Mutating an antibody Fv against a Synergistaceae heme-binding protein

The target was a heme-binding protein from a Synergistaceae bacterium: MALNLKKAESILKKAVLKSEELNLNVAIAIFDSENDLVLFQKMDNTPDLCVKLSQAKALTALKLMNDTDKFSYLVTKNTGILSGIRYEGSISLIGGGKIILENGLAVGALGISGGTEEQDVEVAAFAISDCV

The starting Fv, numbered sequentially along each chain: VH: DVQLQESGPSLVKPSQTLSLTCSVTGDSITSAAWSWIRKFPGNRLEYMGYVTSSGSTGYNPSLKSRISITRDTSKNQYYLDLNSVTTEDTATYYCANYGRGYWGQGTLVTVSA VL: DIVLTQSPATLSVTPGNSVSLSCRASQSVSSSLHWYQQKSHESPRLLIKYASQRASGIPSRFRGRGRGTRFRLSINSVETEDFGMYFCQQSLLFPYTFGGGTKLEIK

Predicted structure:
Amino acid sequence: MALNLKKAESILKKAVLKSEELNLNVAIAIFDSENDLVLFQKMDNTPDLCVKLSQAKALTALKLMNDTDKFSYLVTKNTGILSGIRYEGSISLIGGGKIILENGLAVGALGISGGTEEQDVEVAAFAISDCV
Amino acid sequence: DVQLQESGPSLVKPSQTLSLTCSVTGDSITSAAWSWIRKFPGNRLEYMGYVTSSGSTGYNPSLKSRISITRDTSKNQYYLDLNSVTTEDTATYYCANYGRGYWGQGTLVTVSA
Amino acid sequence: DIVLTQSPATLSVTPGNSVSLSCRASQSVSSSLHWYQQKSHESPRLLIKYASQRASGIPSRFRGRGRGTRFRLSINSVETEDFGMYFCQQSLLFPYTFGGGTKLEIK
């Protein structure tokens, strides 16, 4: 089952709402399970680095088939994984990348960048809170 | 420094609308999100709802048909309206900048005949 | 809604001793768990944000830890000004919810 634009727009609206509550400007990237960009939005005054970082977080979540914050601890404790990351130019293990589920199946991923790691995770979790 | 101050009636009759004002100084209400939170007798806290910098609102589902949060940017104030109150709505009401941890002093509102 | 259960409900302590307060969430809140102190006739005061980060101006004797569903607030060498109510609060999923509180009182 593929992530469609209507679902992506709903996720994006919730991400914007939570970001505004936290007084944050974020970049929001949504990819489908084929690694294709479905939707992207940069809020005004978001740092340029966040554009690429939000996309990297989403794609990393897809490559790992899990949330990026869950693996950050494992990566810092495993030099073999760190070496692999150095050869992969588009990986970000900073929290804010989350798998989008529908009926228990991974249909895409979301990446958030613009706040602290904890804030980016909070925005991402809120945005997908209706996705199971 | 940001300061928040609640104002409004201390006594409201059942079935009426409870209306409170939060006056904000030290920041523009369009620069952040603002909340209403209440504390019942017995120390139970309830998050009621918020208004964002863009004017979007979110309401606790337990209150959604009765609650309205609005603002007046020219007065730098935001408001709580809670319709059709009962004695169960007796509480201390706080306005807050939730994301920054600033709270007003709170105002006790008693609902009784 | 995410239910936060605080224990104990009341904790009696002699000043100078250390205490630990517990907060358990009904489902994971990741690190989006905050601690507030409220003394009689005062507004709540943010102590710890995001499980472990002290808010500005909070003494180092306050320490938070935890992730997911289990969180603790520790107060080393309790001072007389520390007595009052302590609440945990989650900000991950709306509606945001508070724990029932722990009353810290003099023994």

All structures and outcomes here were computed, so each verdict reflects a predicted interface and not a measured affinity.

Design 1 combined heavy Thr52Ile, heavy Ser54Arg and light Tyr50Glu. Both heavy residues had hydrogen-bonded to target Glu20, while light Tyr50 lay against target Glu118, Gln119 and Glu122, bonding to the last. Predicted affinity fell sharply, and the starting Fv remained the working design. No reliable complex emerged. A glutamate facing this acidic patch may have been repelled, though the mutations were not tested separately.

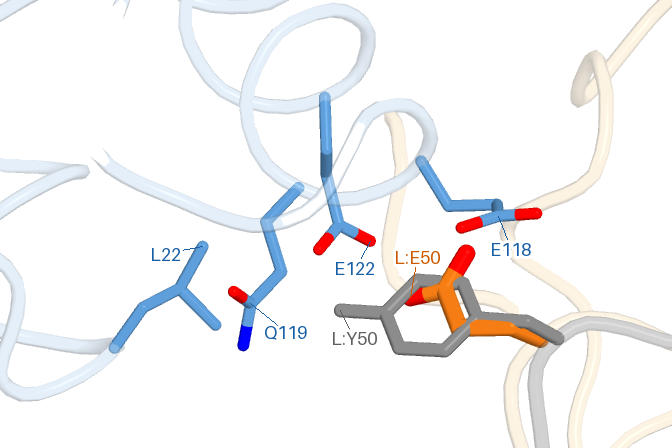
Light Tyr50Glu laid onto the starting pose, with the old side chain gray, the new one orange and target Leu22, Glu118, Gln119 and Glu122 blue. Here and below, any dashes link polar atoms that lie close in one sampled model; the text goes by what most predictions agree on, which may be fewer bonds.

Design 2 paired heavy Ala32Asp with light Leu92Tyr. The alanine had grazed target Asn23, and the leucine had rested on target Glu122 and Ala125. The predicted effect was positive, and this became the working design. Heavy Asp32 settled against Asn23, which also gained a backbone hydrogen bond from heavy Ser31. Light Tyr92 kept the Ala125 contact and hydrogen-bonded to target Lys98, a bond leucine's side chain cannot make. Either site could have supplied the gain.

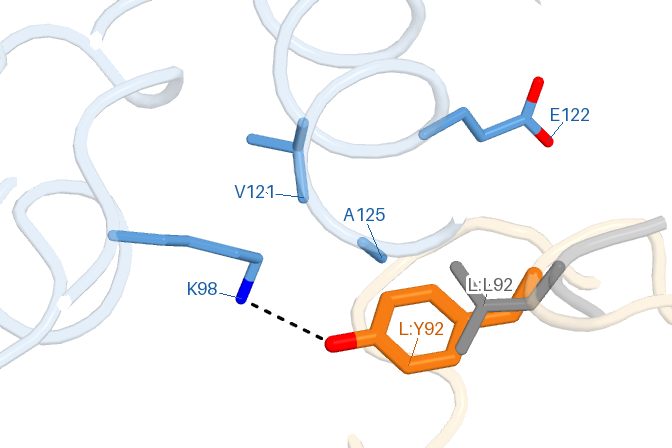
Light Leu92Tyr with target Lys98, Val121, Glu122 and Ala125.

Design 3 introduced heavy Tyr98Gly and Gly99Pro in CDR-H3, where neither original residue consistently touched the target. The pair was predicted to be very harmful and was dropped. The Fv had no dependable placement, which direct contacts did not explain. Removing a large ring and shifting backbone flexibility may have reshaped this short loop.

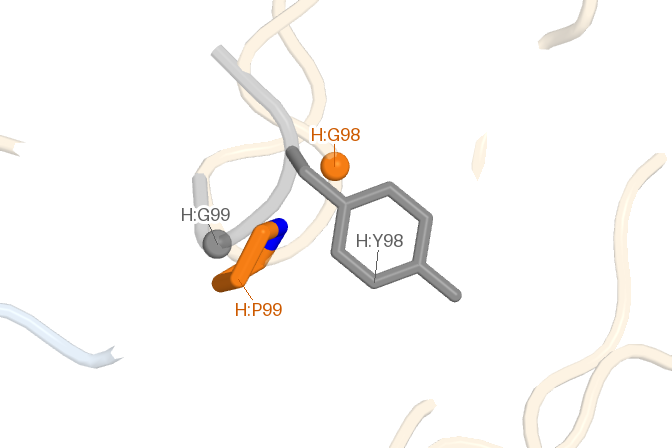
Heavy Tyr98Gly and Gly99Pro laid onto the working design's pose, with no target residue near enough to draw.

Design 4 carried heavy Asp32Asn, Ala33Asn and Ser56Val. Asp32 had leaned on target Asn23 and Ala33 on target Glu21, while Ser56 only brushed target Leu17 and Glu20. The predicted effect was strongly negative, so design 2 stayed. The model could not settle on a complex. One possibility was that asparagine needed more room than heavy position 33 offered beside Glu21.

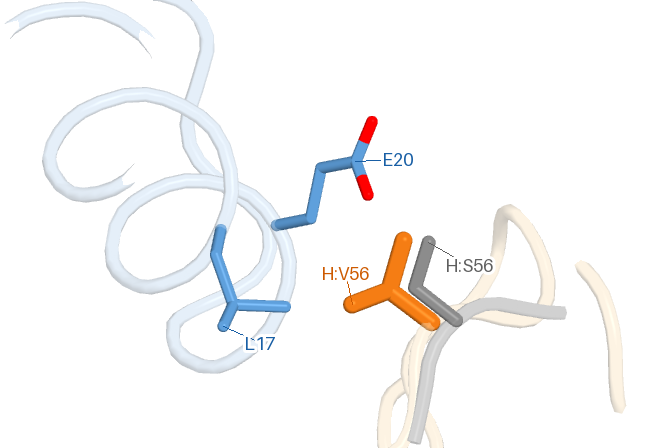
Heavy Ser56Val laid onto the working design's pose, near target Leu17 and Glu20.

Design 5 enlarged two residues through heavy Ala33Leu and light Tyr50Trp. The alanine had touched target Glu21, and the tyrosine had covered target Glu118, Gln119 and Glu122. Predicted affinity fell steeply, and neither mutation was kept. With no trustworthy pose, crowding could only be inferred, though this was another loss with a larger residue at heavy 33. Tryptophan also lacked the hydroxyl that suited tyrosine to bonding with Glu122.

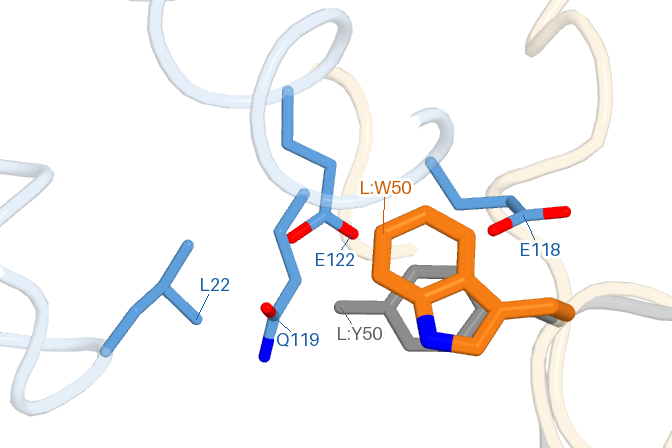
Light Tyr50Trp laid onto the working design's pose, with target Leu22, Glu118, Gln119 and Glu122.

Design 6 joined heavy Thr52Ile to the reversion light Tyr92Leu. The threonine had hydrogen-bonded to target Glu20, and the tyrosine had bonded to target Lys98 while resting on Ala125. This combination was predicted to be severely harmful and was set aside. No convincing complex formed. Because light Leu92 had been compatible with the starting pose, suspicion fell more on heavy Ile52, which was also present in design 1.

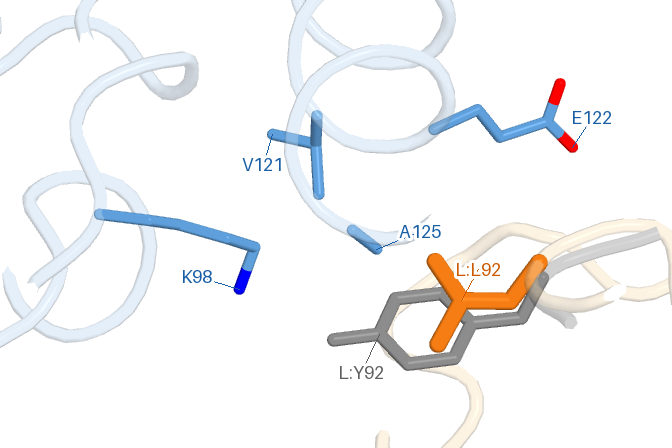
Light Tyr92Leu laid onto the working design's pose, with target Lys98, Val121, Glu122 and Ala125.

Design 7 made light Ser32Pro and Tyr96His. Ser32 had hydrogen-bonded to target Glu122, and Tyr96 to target Lys18 and Glu21. A large fall in predicted affinity left the working design unchanged. The binding mode became uncertain. Proline has no hydrogen-bond donor and histidine reaches less far than tyrosine, so polar anchors on both target helices may have been lost together.

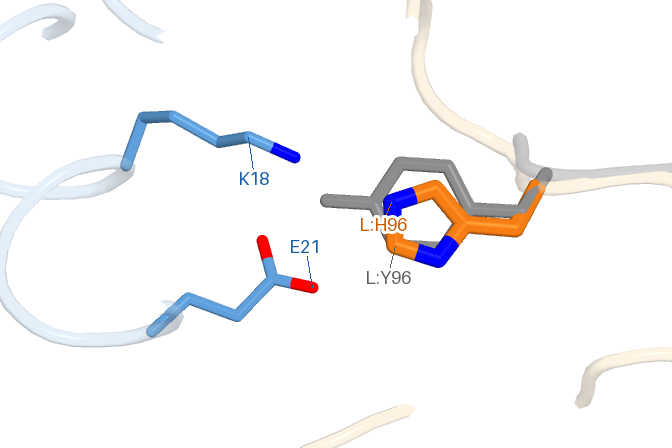
Light Tyr96His laid onto the working design's pose, beside target Lys18 and Glu21.

Design 8 tested heavy Ser31Ala and Thr52Leu. The serine had made a backbone hydrogen bond with target Asn23, and the threonine had sat against and bonded to target Glu20. The predicted effect was negative, and design 2 was retained. Ala31 made no lasting contact, and Leu52 merely skimmed target Leu17. Elsewhere, heavy Tyr50 lost its packing on target Glu21, light Ser32 its packing on target Glu122, and light Tyr92 its bond to target Lys98. Such scattered losses suggested that the whole Fv had shifted, perhaps to accommodate the leucine.

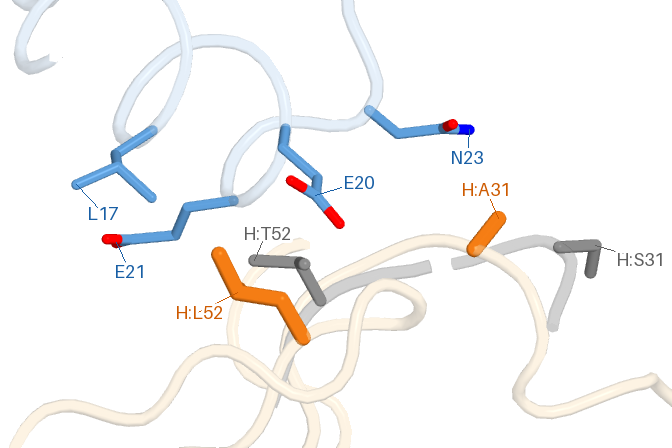
Heavy Thr52Leu and Ser31Ala with target Leu17, Glu20, Glu21 and Asn23.

Design 9 brought in heavy Tyr50Ala and Ser56Leu. The tyrosine had pressed against target Glu21, whereas the serine lay at the fringe of target Leu17 and Glu20. The mutations were predicted to be highly harmful and were discarded. No credible pose remained. Alanine may have left a gap beside Glu21, although design 4 had also fared badly with a larger hydrophobic residue at heavy 56.

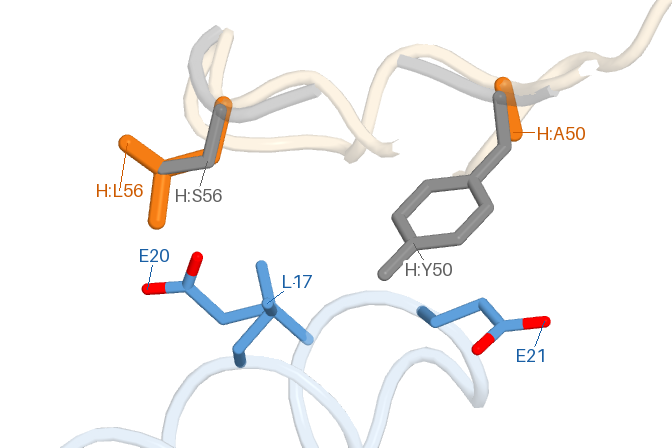
Heavy Tyr50Ala and Ser56Leu laid onto the working design's pose, with target Leu17, Glu20 and Glu21.

Design 10 combined light Gln53Asn and Tyr92Lys. Gln53 had hydrogen-bonded to target Glu118, and Tyr92 had contacted target Lys98 and Ala125. Predicted affinity fell a long way, so design 2 continued. The complex could not be modelled reliably. The new lysine plausibly placed a positive charge near target Lys98, and the shorter asparagine may have fallen short of Glu118.

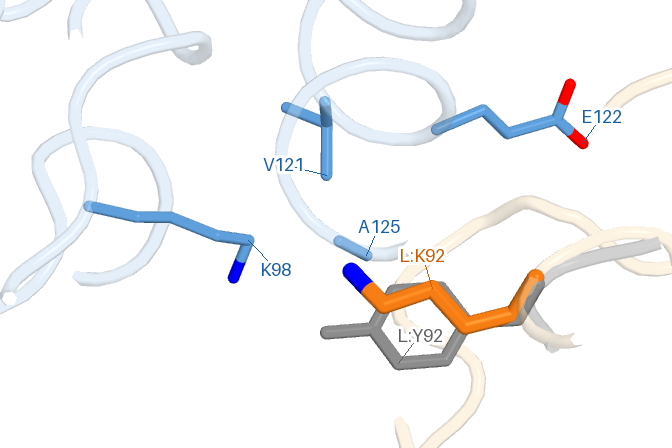
Light Tyr92Lys laid onto the working design's pose, with target Lys98, Val121, Glu122 and Ala125.

Design 11 installed rings through heavy Thr52His and light Ser32Tyr. The original hydroxyl groups had bonded to target Glu20 and Glu122, respectively. The predicted effect was large and negative, and both mutations were dropped. The Fv found no well-defined position. Both small residues had fitted closely against their glutamates, so added bulk was a likely problem at one site or both.

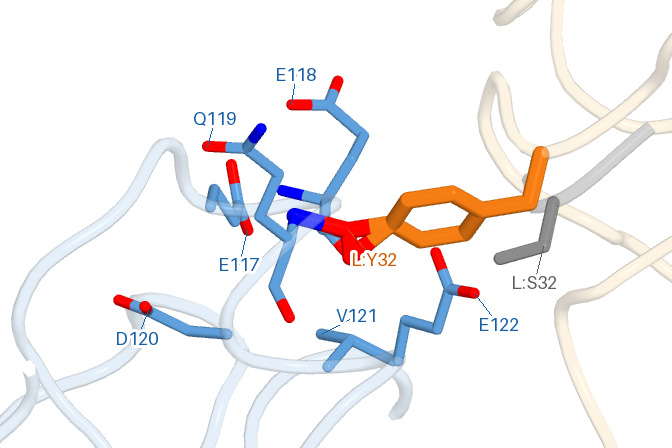
Light Ser32Tyr with target Glu117, Glu118, Gln119, Asp120, Val121 and Glu122.

Design 12 carried heavy Thr52Val, Gly58Leu and Gly99Pro. The threonine had touched and hydrogen-bonded to target Glu20, and neither glycine had a consistent contact. Predicted affinity rose, making this the working design. Val52 nestled against target Leu17, Glu20 and Glu21, Leu58 reached target Leu17 and Phe126, and Pro99 met target Leu22. Heavy Asp32 now bonded to target Asn23 in place of heavy Ser31, while heavy Tyr50 bonded to Glu21 and heavy Tyr98 leaned on it.

Valine has nearly threonine's shape, and the new hydrophobic contacts probably outweighed the lost hydroxyl, though no mutation could be credited alone. The tolerance of Pro99 here pointed to Tyr98Gly as the likelier problem in design 3.

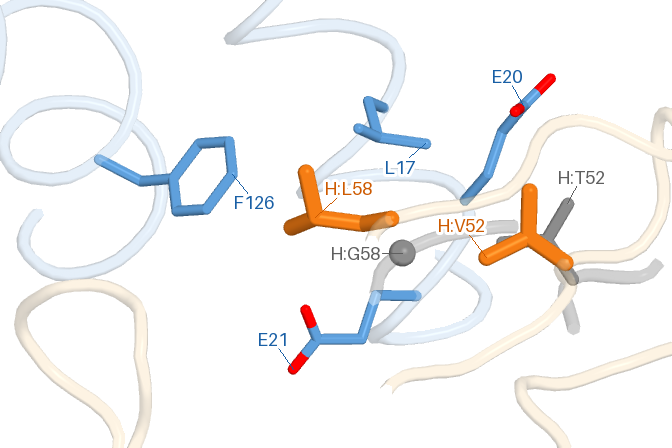
Heavy Thr52Val and Gly58Leu with target Leu17, Glu20, Glu21 and Phe126.

Design 13 paired heavy Tyr50Gln with Ser53Pro. The tyrosine had touched target Leu17 and Glu21, bonding to the latter, while the serine had only grazed target Glu20. The pair was predicted to be helpful and joined the working design. Gln50 kept the packing and hydrogen bond at Glu21, and Pro53 sat against Glu20. Heavy Ser54 gained a backbone bond to Glu20 and heavy Tyr98 a bond to Glu21, although heavy Asp32 lost its bond to target Asn23 and heavy Val52 left Leu17. Glutamine apparently supplied the reach and polarity that alanine had lacked, and proline may have steadied CDR-H2.

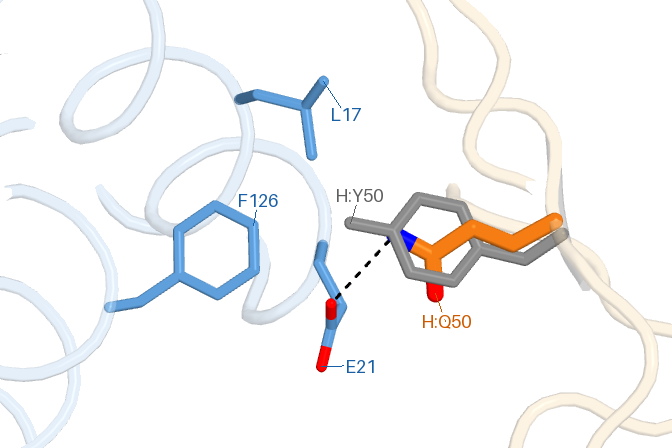
Heavy Tyr50Gln with target Leu17, Glu21 and Phe126.

Design 14 introduced heavy Val52Ser and light Tyr92Trp. The valine had rested on target Glu20 and Glu21, and the tyrosine had touched target Ala125 and bonded to Lys98. Predicted affinity fell, leaving design 13 in place. Ser52 hydrogen-bonded to Glu20 but gave up valine's packing, and heavy Ser54 lost its backbone bond to Glu20. Trp92 spread over target Val121, Glu122 and Ala125 without bonding to Lys98. At one site or both, the new contacts seemed worth less than the old.

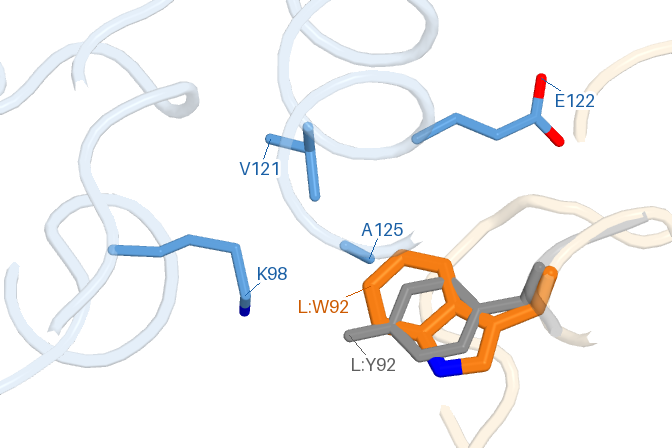
Light Tyr92Trp with target Lys98, Val121, Glu122 and Ala125.

Design 15 made the conservative mutations light Leu93Ile and Tyr96Phe. Leu93 had touched target Ser129, while Tyr96 lay on target Glu21 and hydrogen-bonded to it and Lys18. The predicted effect was negative, and neither was adopted. Ile93 had no persistent contact, and Phe96 stayed against Glu21 without the hydrogen bonds. Leaving those charged target residues without the hydroxyl was a likely cost, alongside the lost Ser129 contact.

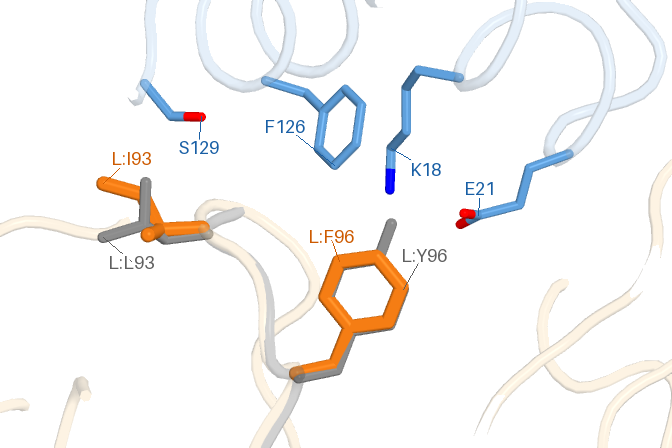
Light Tyr96Phe and Leu93Ile with target Lys18, Glu21, Phe126 and Ser129.

Design 16 combined heavy Val52His with light His34Lys and Gln53Arg. Val52 had lain against target Glu20 and Glu21, while His34 and Gln53 made only glancing contact with target Glu122 and Glu118, respectively. The set was predicted to be harmful and was not kept. His52 retained the packing and hydrogen-bonded to Glu20 and the target Leu17 backbone. Arg53 formed a salt bridge with Glu118, and Lys34 stayed marginal. Heavy Asp32 also gained contact with target Asn23, and light Tyr92 with target Ser129.

However, heavy Gln50 lost its packing on Glu21, heavy Ser54 its backbone bond to Glu20, and heavy Leu58 its contact with target Phe126. The contacts did not clearly explain the outcome, but histidine may have displaced its CDR-H2 neighbours.

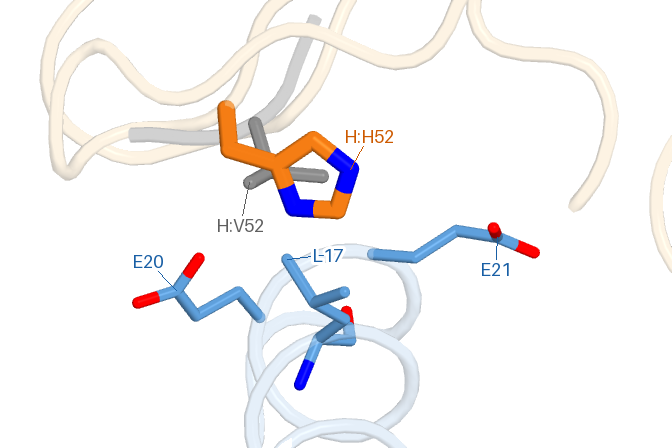
Heavy Val52His with target Leu17, Glu20 and Glu21.

Design 13 was the best overall, with a confidently modelled interface and predicted affinity far above the start. It carried heavy Ala32Asp, Tyr50Gln, Thr52Val, Ser53Pro, Gly58Leu and Gly99Pro, plus light Leu92Tyr.

Its sequence was: VH: DVQLQESGPSLVKPSQTLSLTCSVTGDSITSDAWSWIRKFPGNRLEYMGQVVPSGSTLYNPSLKSRISITRDTSKNQYYLDLNSVTTEDTATYYCANYPRGYWGQGTLVTVSA VL: DIVLTQSPATLSVTPGNSVSLSCRASQSVSSSLHWYQQKSHESPRLLIKYASQRASGIPSRFRGRGRGTRFRLSINSVETEDFGMYFCQQSYLFPYTFGGGTKLEIK

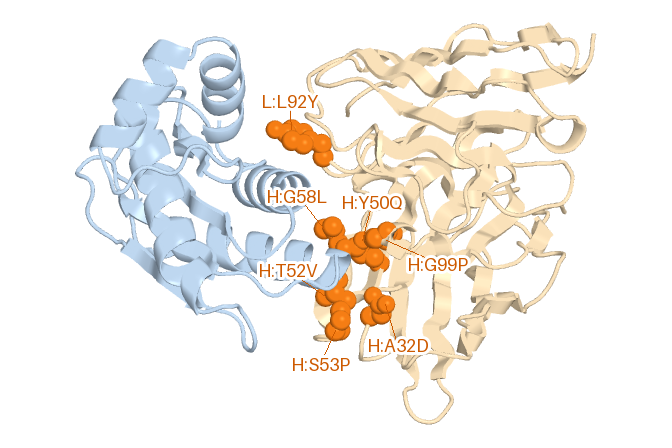
The final complex, with the target pale blue, the binder pale orange and side chains that differ from the start as orange spheres.

The predictions favored closely fitted hydrogen-bonding partners for the target's charged helical residues. Target Glu21 was held by heavy Gln50, heavy Tyr98 and light Tyr96, with both tyrosines also bonding to target Lys18. Target Glu20 took a hydrogen bond from heavy Ser54 and compact packing from heavy Val52 and Pro53. Target Glu122 was served by the hydroxyls of light Ser32, Tyr50 and Ser91. Around these, the favored design placed light Tyr92 at target Lys98 and Ala125, light Arg67 at target Asp69, and nonpolar heavy Leu58, heavy Pro99 and light Leu93 at target Phe126, Leu22 and Ser129, respectively.

Because mutations always came in groups, the cautions remained inferences. The predictions disfavored enlarging heavy 33 or 56, replacing light Ser32 with proline or tyrosine, and going beyond valine's size at heavy 52. They also disfavored placing like charges near target Glu122 or Lys98, and giving up the tyrosine hydroxyls at light 50, 92 and 96.